Client: What surface does the binder cover on this RNA 2',3'-cyclic phosphodiesterase from Thermoprotei?

The target: MSRENLRVFVAIDISDPNVLDRLSRIRDLLLESKADLKPVATENMHITLRFIGETPIHLVNNICDDLGNIEFESFKIRIKGVGVFPNIARPRVIWAGVSQGVENLSKLHDIVEKILRKHGIPPQREKFIPHITLARVKSGRNISRLVKIIESIADTDFGEAVVDKIVLKRSILTPSGPIYRDICEAKARE

The starting minibinder: EFEYSFDVEEVREFLEKNFGEMLAKFFEELIKTNDKDEVLDQILDLIDEGPNPEEYIKEILKLFQ

In silico complex, binder last:
């Protein structure tokens, strides 16, 4: 009997229309560099709380049950700043940062970690750094122009968003990049 | 321009350990039909899902020297 695994992660979708508009405008400004970029579609903009990875379907269902029982109050975050991974000399991922509300995001991350540990998933070794990916760099073409634009927009304020929902997402690997599908969600209390 | 060489088994083992068998198998298929630059770019697209991809990006770039 074959068993299927899903590749999954926990995320917060960015849904505030004014924040999305500002993120999209800055993402599109990056394209004016003529660098070889893969932009993130506006409807896919999110903060990853916790990458989980390959997970058997029965465990995904158990995780979803526990996620549905999380009790958290909604909170605001301020999305501000533009940065890169791994660094400006070798930019590969261009992202918008979170300047306020990081502590509350970290508390949600920790709650998710506890749920995953209960199901035998080891703690993640990397530091949690909340960010929203705007675009990925595919080659070295026009990197100098790209870096100049990034530096000019580094202090952009994208505004405030309310975090009132977390979502377990499936990542489907394709040659043209990942496709995301929502599996389940947890909503904040009022 | 990015031009790379890499040890297939070393990259495969890194991907399997840190991201799982599905990504490692995907990498194995990519190297059969793609230029080395395209393989790296597609892999980088798929490891950015982590909460701190900076460390993973640094590690994978060391393997693609």
């Amino acid at each position: 009997m074959s068993r299927e695994n899903l590749r999954v992660f926990v995320a917060i979708d960015i849904s505030d229309p004014n924040v999305l508009d500002r993120l999209s405008r800055i993402r599109d400004l990056l394209l004016e560099s003529k660098a070889d970029l893969k932009p993130v579609a506006t409807e896919n903009m999110h903060i990853t709380l916790r990458f989980i990875g390959e997970t058997p379907i029965h465990l995904v269902n158990n995780i979803c049950d526990d996620l549905g029982n999380i009790e958290f109050e909604s909170f605001k975050i301020r999305i501000k700043g533009v940065g890169v991974f791994p660094n400006i000399a070798r930019p590969r991922v261009i992202w918008a940062g979170v300047s306020q509300g990081v502590e509350n995001l970290s508390k949600l991350h920790d709650i998710v970690e506890k749920i995953l540990r209960k199901h035998g998933i080891p703690p993640q070794r990397e530091k949690f750094i909340p960010h929203i990916t705007l675009a990925r760099v595919k080659s070295g073409r026009n990197i100098s122009r790209l870096v100049k634009i990034i530096e000019s927009i580094a202090d952009t304020d994208f505004g405030e968003a309310v975090v009132d929902k977390i979502v377990l997402k499936r990542s489907i690997l394709t040659p043209s990049g990942p496709i995301y599908r929502d599996i389940c969600e947890a909503k904040a209390r009022e | 321009e990015f031009e790379y060489s890499f040890d297939v088994e070393e990259v495969r083992e890194f991907l399997e350990k840190n991201f799982g068998e599905m990504l490692a198998k995907f990498f194995e298929e990519l190297i059969k039909t793609n230029d080395k630059d395209e393989v790296l770019d597609q892999i980088l697209d798929l490891i950015d899902e982590g909460p701190n991809p900076e460390e993973y990006i640094k590690e994978i770039l060391k393997l693609f020297q």

Consultant: It covers a stretch of strands and their surrounding loops. That surface is rich in positive side chains, including the target's R7, K38, R92 and R136, with nonpolar patches around F85 and L173. The structures and binding effects here all come from prediction, not from experiment. Each variant is compared with the reference, meaning the best design so far.

Client: What does Q42K/D45E do to the starting binder?

Consultant: It is predicted to bind better, and becomes the reference. Both swaps lie in the binder's third helix. Q42 rests against the target's P175, whereas K42 hydrogen-bonds to its backbone. E45 keeps the aspartate's salt bridge to target K38, adds one to R136 and touches P178. Longer reach may help at both positions, but their contributions can't be separated.

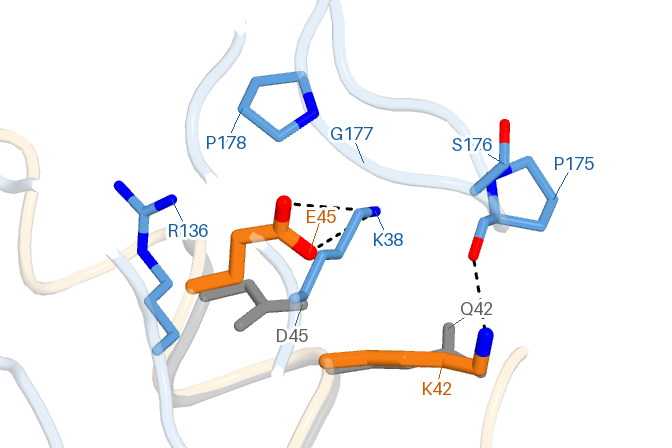
Q42K/D45E near target K38, R136, P175 and P178, with old side chains gray, new ones orange and target residues blue. Dashes in these pictures mark polar contacts in a single prediction; the text goes by what most predictions agree on, which may be fewer bonds.

Client: What about E1I/E54D?

Consultant: That pair is expected to reduce affinity sharply, and the model can no longer place the binder reliably. In the reference, binder E1 only grazes target S139 and G140, while binder E54, in the fourth helix, lies against F85 and P86. Aspartate is shorter and less suited to helices, which could matter there, but either swap may be responsible.

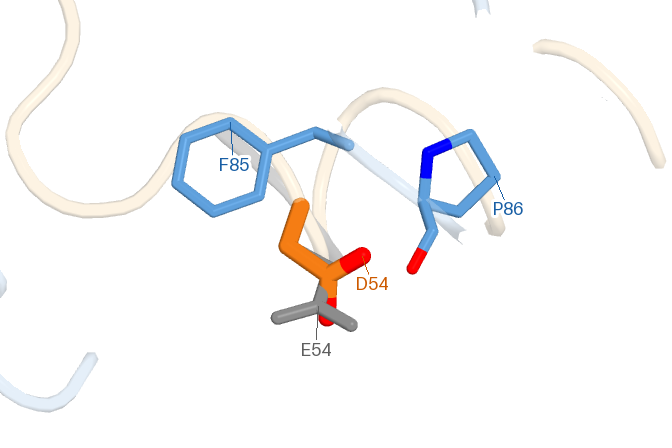
Binder swap E54D beside target F85 and P86.

Client: And L61E, near the end of the fourth helix?

Consultant: It is predicted to be harmless, with no clear gain, so the reference stays. Leucine touches the target's P86 and R92. Glutamate gives up P86 but forms salt bridges with R90 and R92, apparently an even trade.

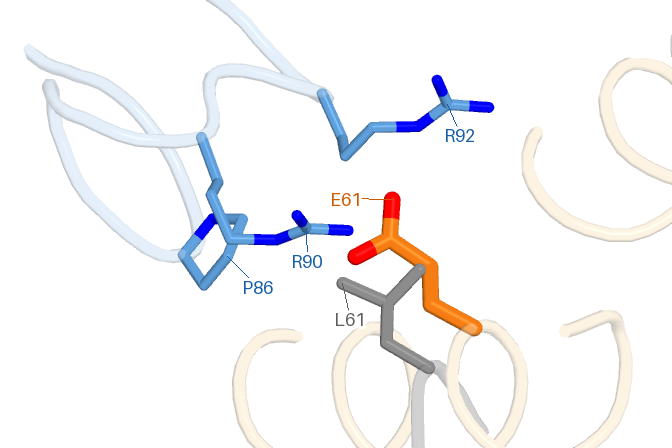
L61E with target P86, R90 and R92.

Client: Suppose it comes with a loop swap, as G50Q/L61E?

Consultant: Together they are expected to enhance affinity, and both carry forward. Binder G50, between the third and fourth helices, hardly meets the target, while Q50 packs against F51. E61 again pairs with the arginines. Nearby, the salt bridge to target R136 passes from binder D48 to D41, and D48 gains backbone hydrogen bonds with target H46 and T48. Since L61E alone changes little, the gain probably comes from G50Q or the combination.

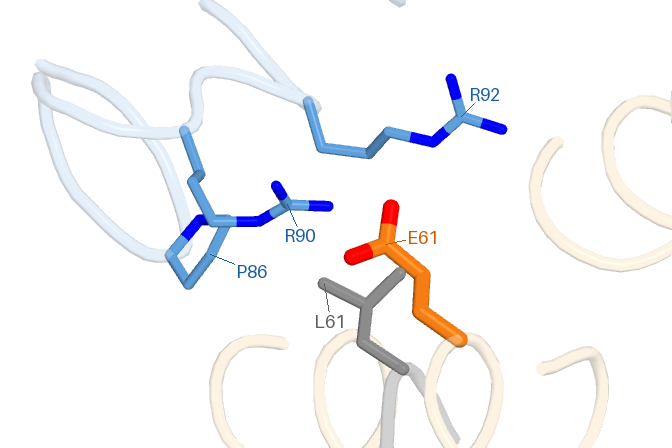
L61E, one swap of the pair, facing target P86, R90 and R92.

Client: How does E21K/L44Q fare?

Consultant: It is predicted to be very harmful, leaving no dependable bound arrangement. In the reference, binder E21 in the second helix makes a backbone hydrogen bond with the target's E54, and L44 in the third lies against R92. A polar glutamine may suit arginine's hydrocarbon stem poorly, though the lysine could also be at fault.

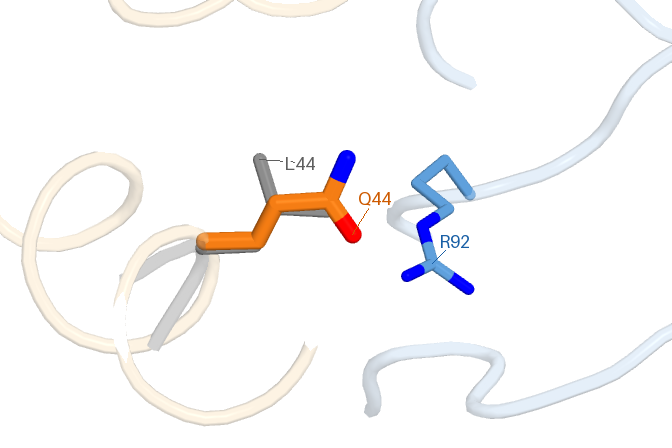
L44Q beside target R92, with the variant overlaid on the reference's pose.

Client: What happens with M22Q/Q50E?

Consultant: Predicted affinity is essentially unchanged, and neither swap is kept. Binder Q22 loses methionine's contact with target R7, keeps the backbone hydrogen bond to target E54 and adds one to the backbone of N5. E50 only brushes target F51. Either the changes offset each other or Q50's packing there is dispensable.

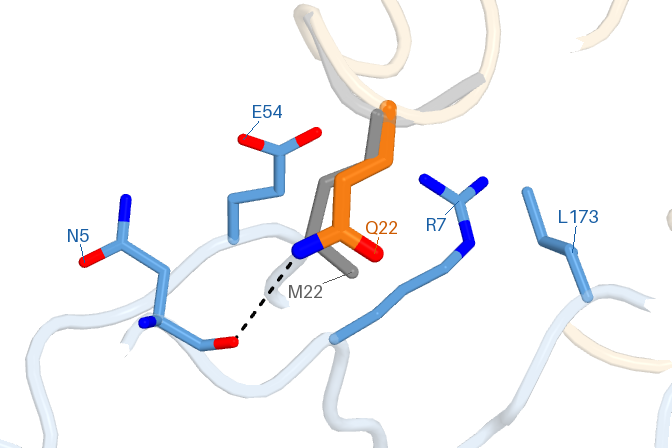
M22Q among target N5, R7, E54 and L173.

Client: And E54K in the binder?

Consultant: This one is predicted to be helpful and joins the reference. Lysine lies against target F85 and P86 just as glutamate does, so the contacts don't explain the gain. Its longer hydrocarbon stem may fit that patch better, or its charge may suit an acidic stretch of the binder.

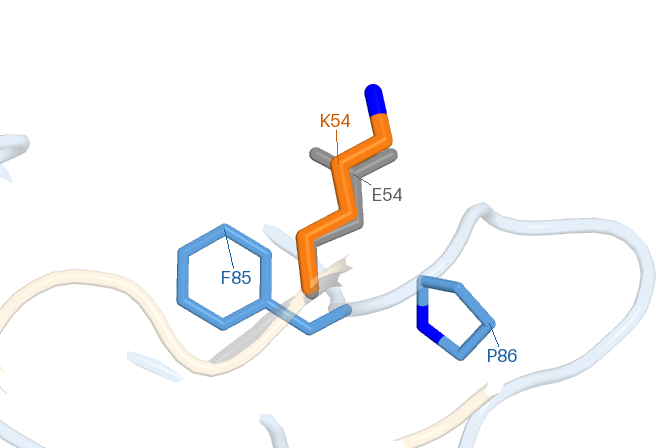
Binder swap E54K next to target F85 and P86.

Client: What does L44I do?

Consultant: The variant is predicted to bind better and takes over as the reference. Isoleucine packs on target R92 as leucine does, but its neighbors shift. Binder D48 touches V93 and hydrogen-bonds to H131, losing its bond to H46, and binder E38 replaces E45 as the partner of target K38. The different branching may seat the third helix more favorably.

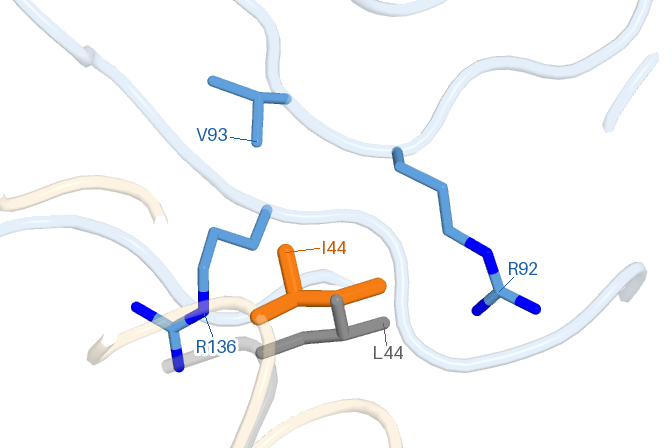
L44I with target R92, V93 and R136.

Client: What about reversing a charge with E59R?

Consultant: The swap is predicted to be harmless, though it isn't adopted. Binder E59, in the fourth helix, forms a salt bridge with target R125, while arginine finds no lasting partner. Binder E55 and Y56 also lose contacts with that target loop, suggesting this edge contributes little.

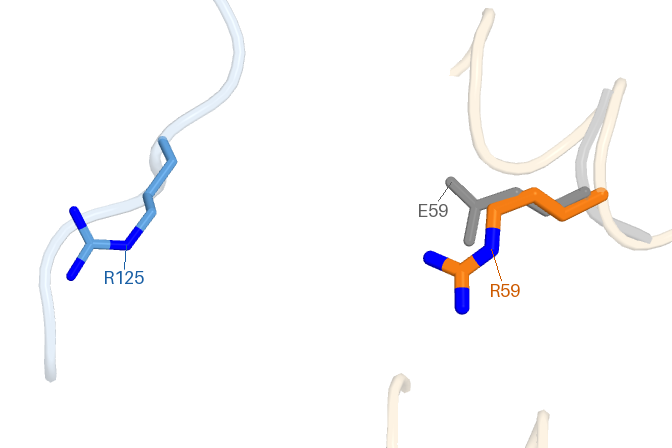
E59R near target R125.

Client: How about E49A/E55K?

Consultant: A large loss of affinity is expected, with no reliable placement of the binder. In the reference, E49 ends the third helix, pairs with target R7, hydrogen-bonds to S171 and Y180, and packs against F9 and F51. Alanine cannot supply that polar network. Binder E55 merely touches E126, so E49A is the likelier cause, though it isn't isolated.

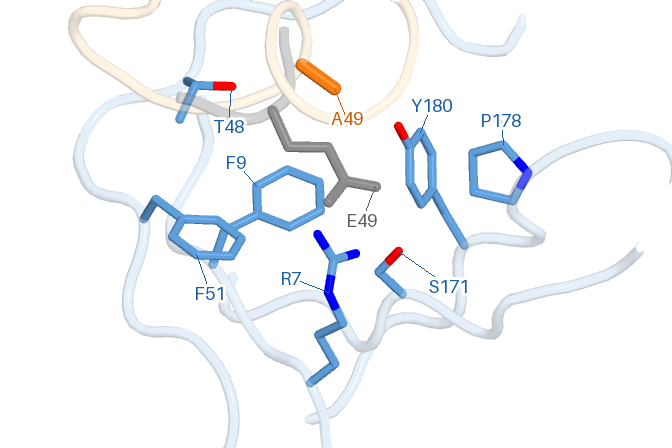
E49A overlaid on the reference's pose, among target R7, F9, T48, F51, S171 and Y180.

Client: What comes of L46W/P51S?

Consultant: It is predicted to bind worse. In the third helix, tryptophan touches target L173 and P178 as leucine does. In the loop, serine keeps proline's contacts with T48 and F128 but trades a backbone hydrogen bond with H131 for a hydrogen bond to Q124. Binder E38 also loses its bridges to target K38 and K138. Extra bulk or a looser loop could be the cause.

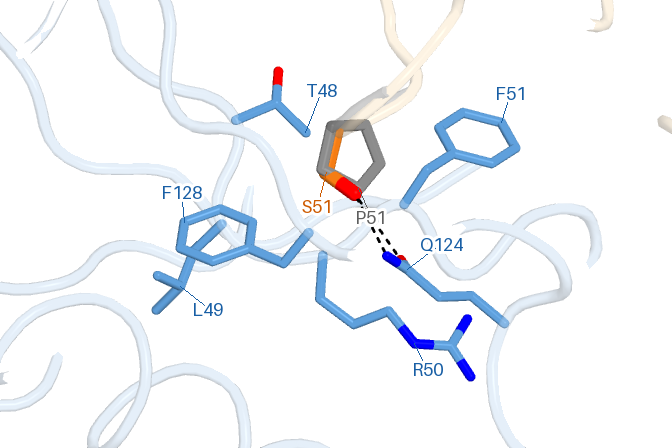
P51S near target T48, F51, Q124 and F128.

Client: And Y56F?

Consultant: No real change in affinity is expected, so tyrosine stays. Either ring, on the binder's fourth helix, lies against target R125, which suggests the hydroxyl adds little in this reference.

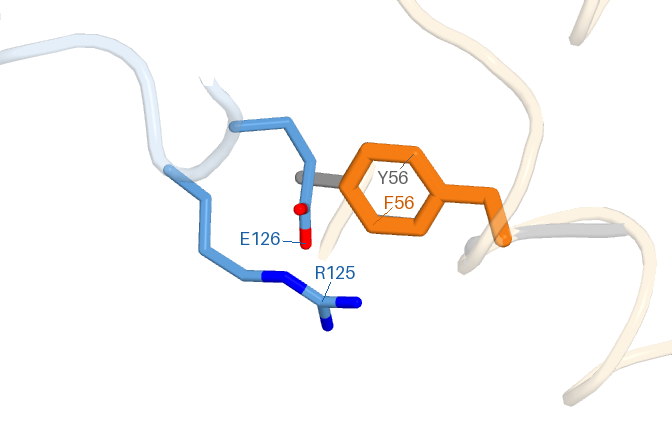
Y56F beside target R125 and E126.

Client: What does N52Y do in the loop?

Consultant: Even alone it is predicted to be severely harmful, and the binder's position becomes uncertain. N52 fits against target E126 and I129 and hydrogen-bonds to the backbone of K127. Tyrosine is probably too large to reproduce that fit, and asparagine may also help start the fourth helix.

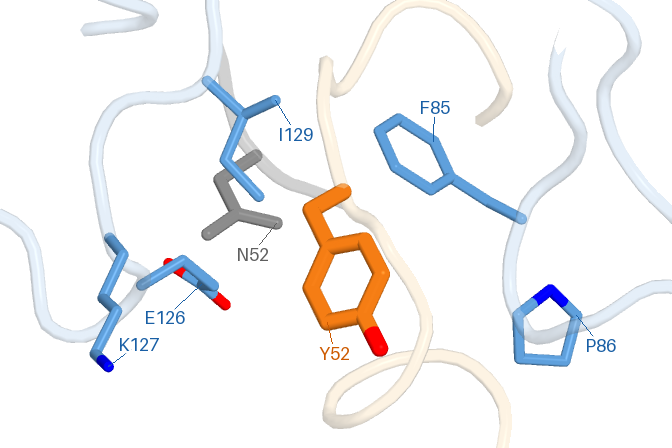
N52Y with target F85, P86, E126, K127 and I129.

Client: What about L46F/P51L?

Consultant: These swaps are expected to reduce affinity greatly. F46 keeps target L173 and P178 and adds G177. L51 reaches L49, Q124 and E126, but loses T48 and the backbone hydrogen bond to H131. Salt bridges from binder E38 and D41 disappear too. As with L46W/P51S, an aromatic at 46 comes with loss of the proline, so the blame can't be divided.

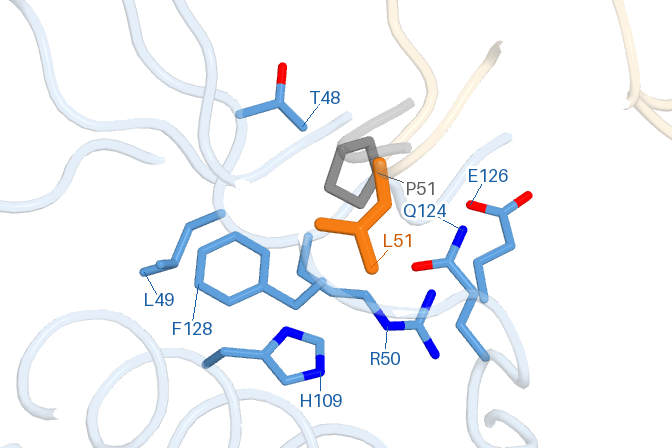
P51L among target T48, L49, Q124, E126 and F128.

Client: How does D37V/E61Q compare?

Consultant: It is predicted to bind far worse, and no trustworthy complex emerges. In the reference, binder D37 in the third helix touches target K138, and E61 pairs with R90 and R92. Both swaps remove negative charge facing positive residues. Yet leucine is tolerated at 61 in earlier designs, so losing those salt bridges may not be the whole explanation.

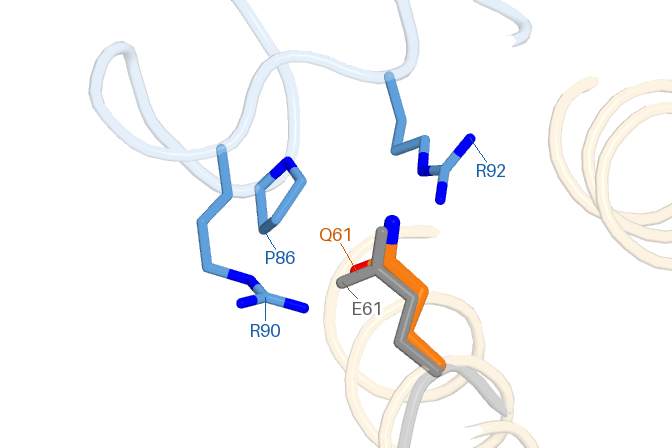
E61Q overlaid on the reference's pose, near target P86, R90 and R92.

Client: And E61D by itself?

Consultant: That is predicted to be harmless, and the reference stands. Aspartate keeps the salt bridges to target R90 and R92, packing against the former instead of the latter. Either length of acid seems to reach.

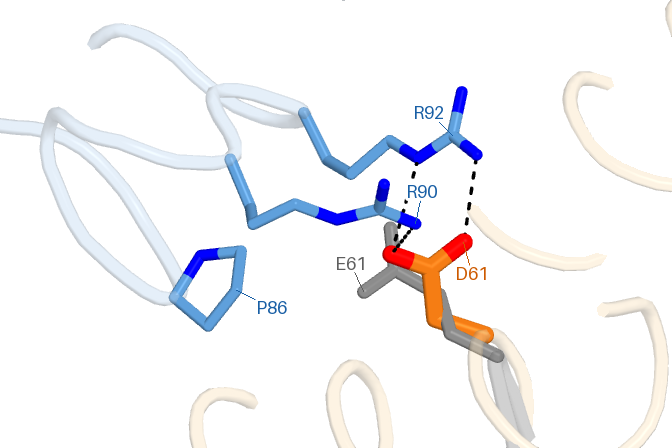
E61D facing target P86, R90 and R92.

Client: What about M22Q/F26L, both in the second helix?

Consultant: The pair is predicted to be very harmful. Q22 retains the backbone hydrogen bond to target E54 but loses R7. Binder F26 covers target L173, T174 and P175, whereas leucine makes no stable contact, and the salt bridges of binder E38 and D41 are lost. M22Q is tolerated alongside Q50E, so suspicion falls on the missing ring, although F26L never appears alone.

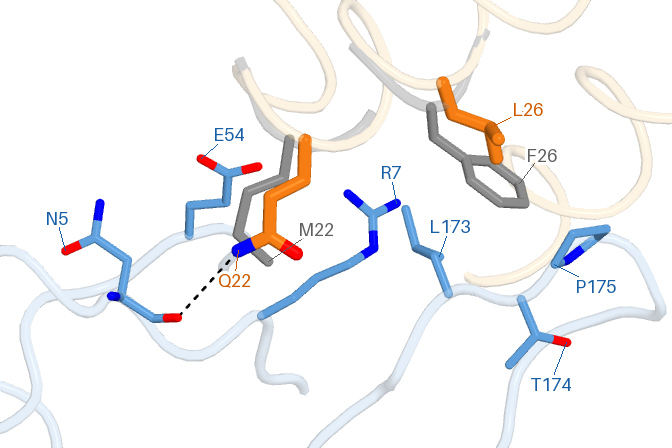
M22Q/F26L with target N5, R7, E54, L173, T174 and P175.

Client: Which design is best overall?

Consultant: The one carrying Q42K/L44I/D45E/G50Q/E54K/L61E. It is predicted to bind far better than the starting design, and its interface is modelled with confidence.

Its sequence: EFEYSFDVEEVREFLEKNFGEMLAKFFEELIKTNDKDEVLDKIIELIDEQPNPKEYIKEIEKLFQ

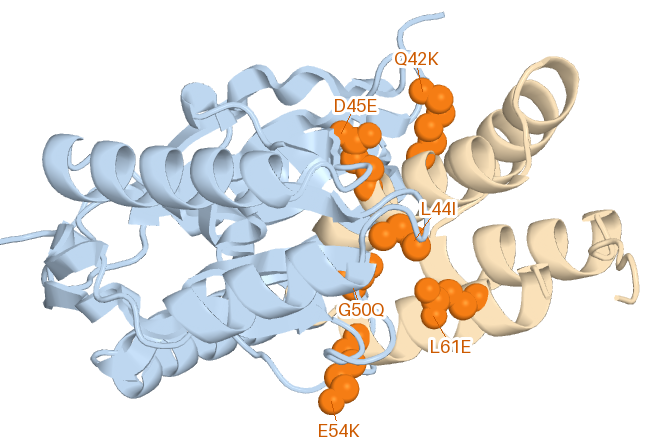
The final complex, with the target pale blue, the binder pale orange and side chains that differ from the start as orange spheres.

Client: So what does this target want from a binder?

Consultant: The predictions favor an acidic third helix, with binder D37, E38, D41 and E45 facing target K38, R136 and K138, and E49 reaching R7, S171 and Y180. They favor nonpolar packing from binder F26 and L46 around target L173, isoleucine at 44 against R92, and lysine at 54 over F85 and P86. K42 and Q50 belong to improved pairs, so their individual value is less certain.

In the binder's loop, the compact N52 has the clearest support, and P51 seems worth keeping. Positions 56 and 59 look tolerant, and 61 accepts either acid. The predictions argue against tyrosine at 52 and, on the evidence of paired swaps, against shrinking F26 or E49, making 44 polar, stripping the acids from both 37 and 61, or placing an aromatic at 46 while replacing the proline.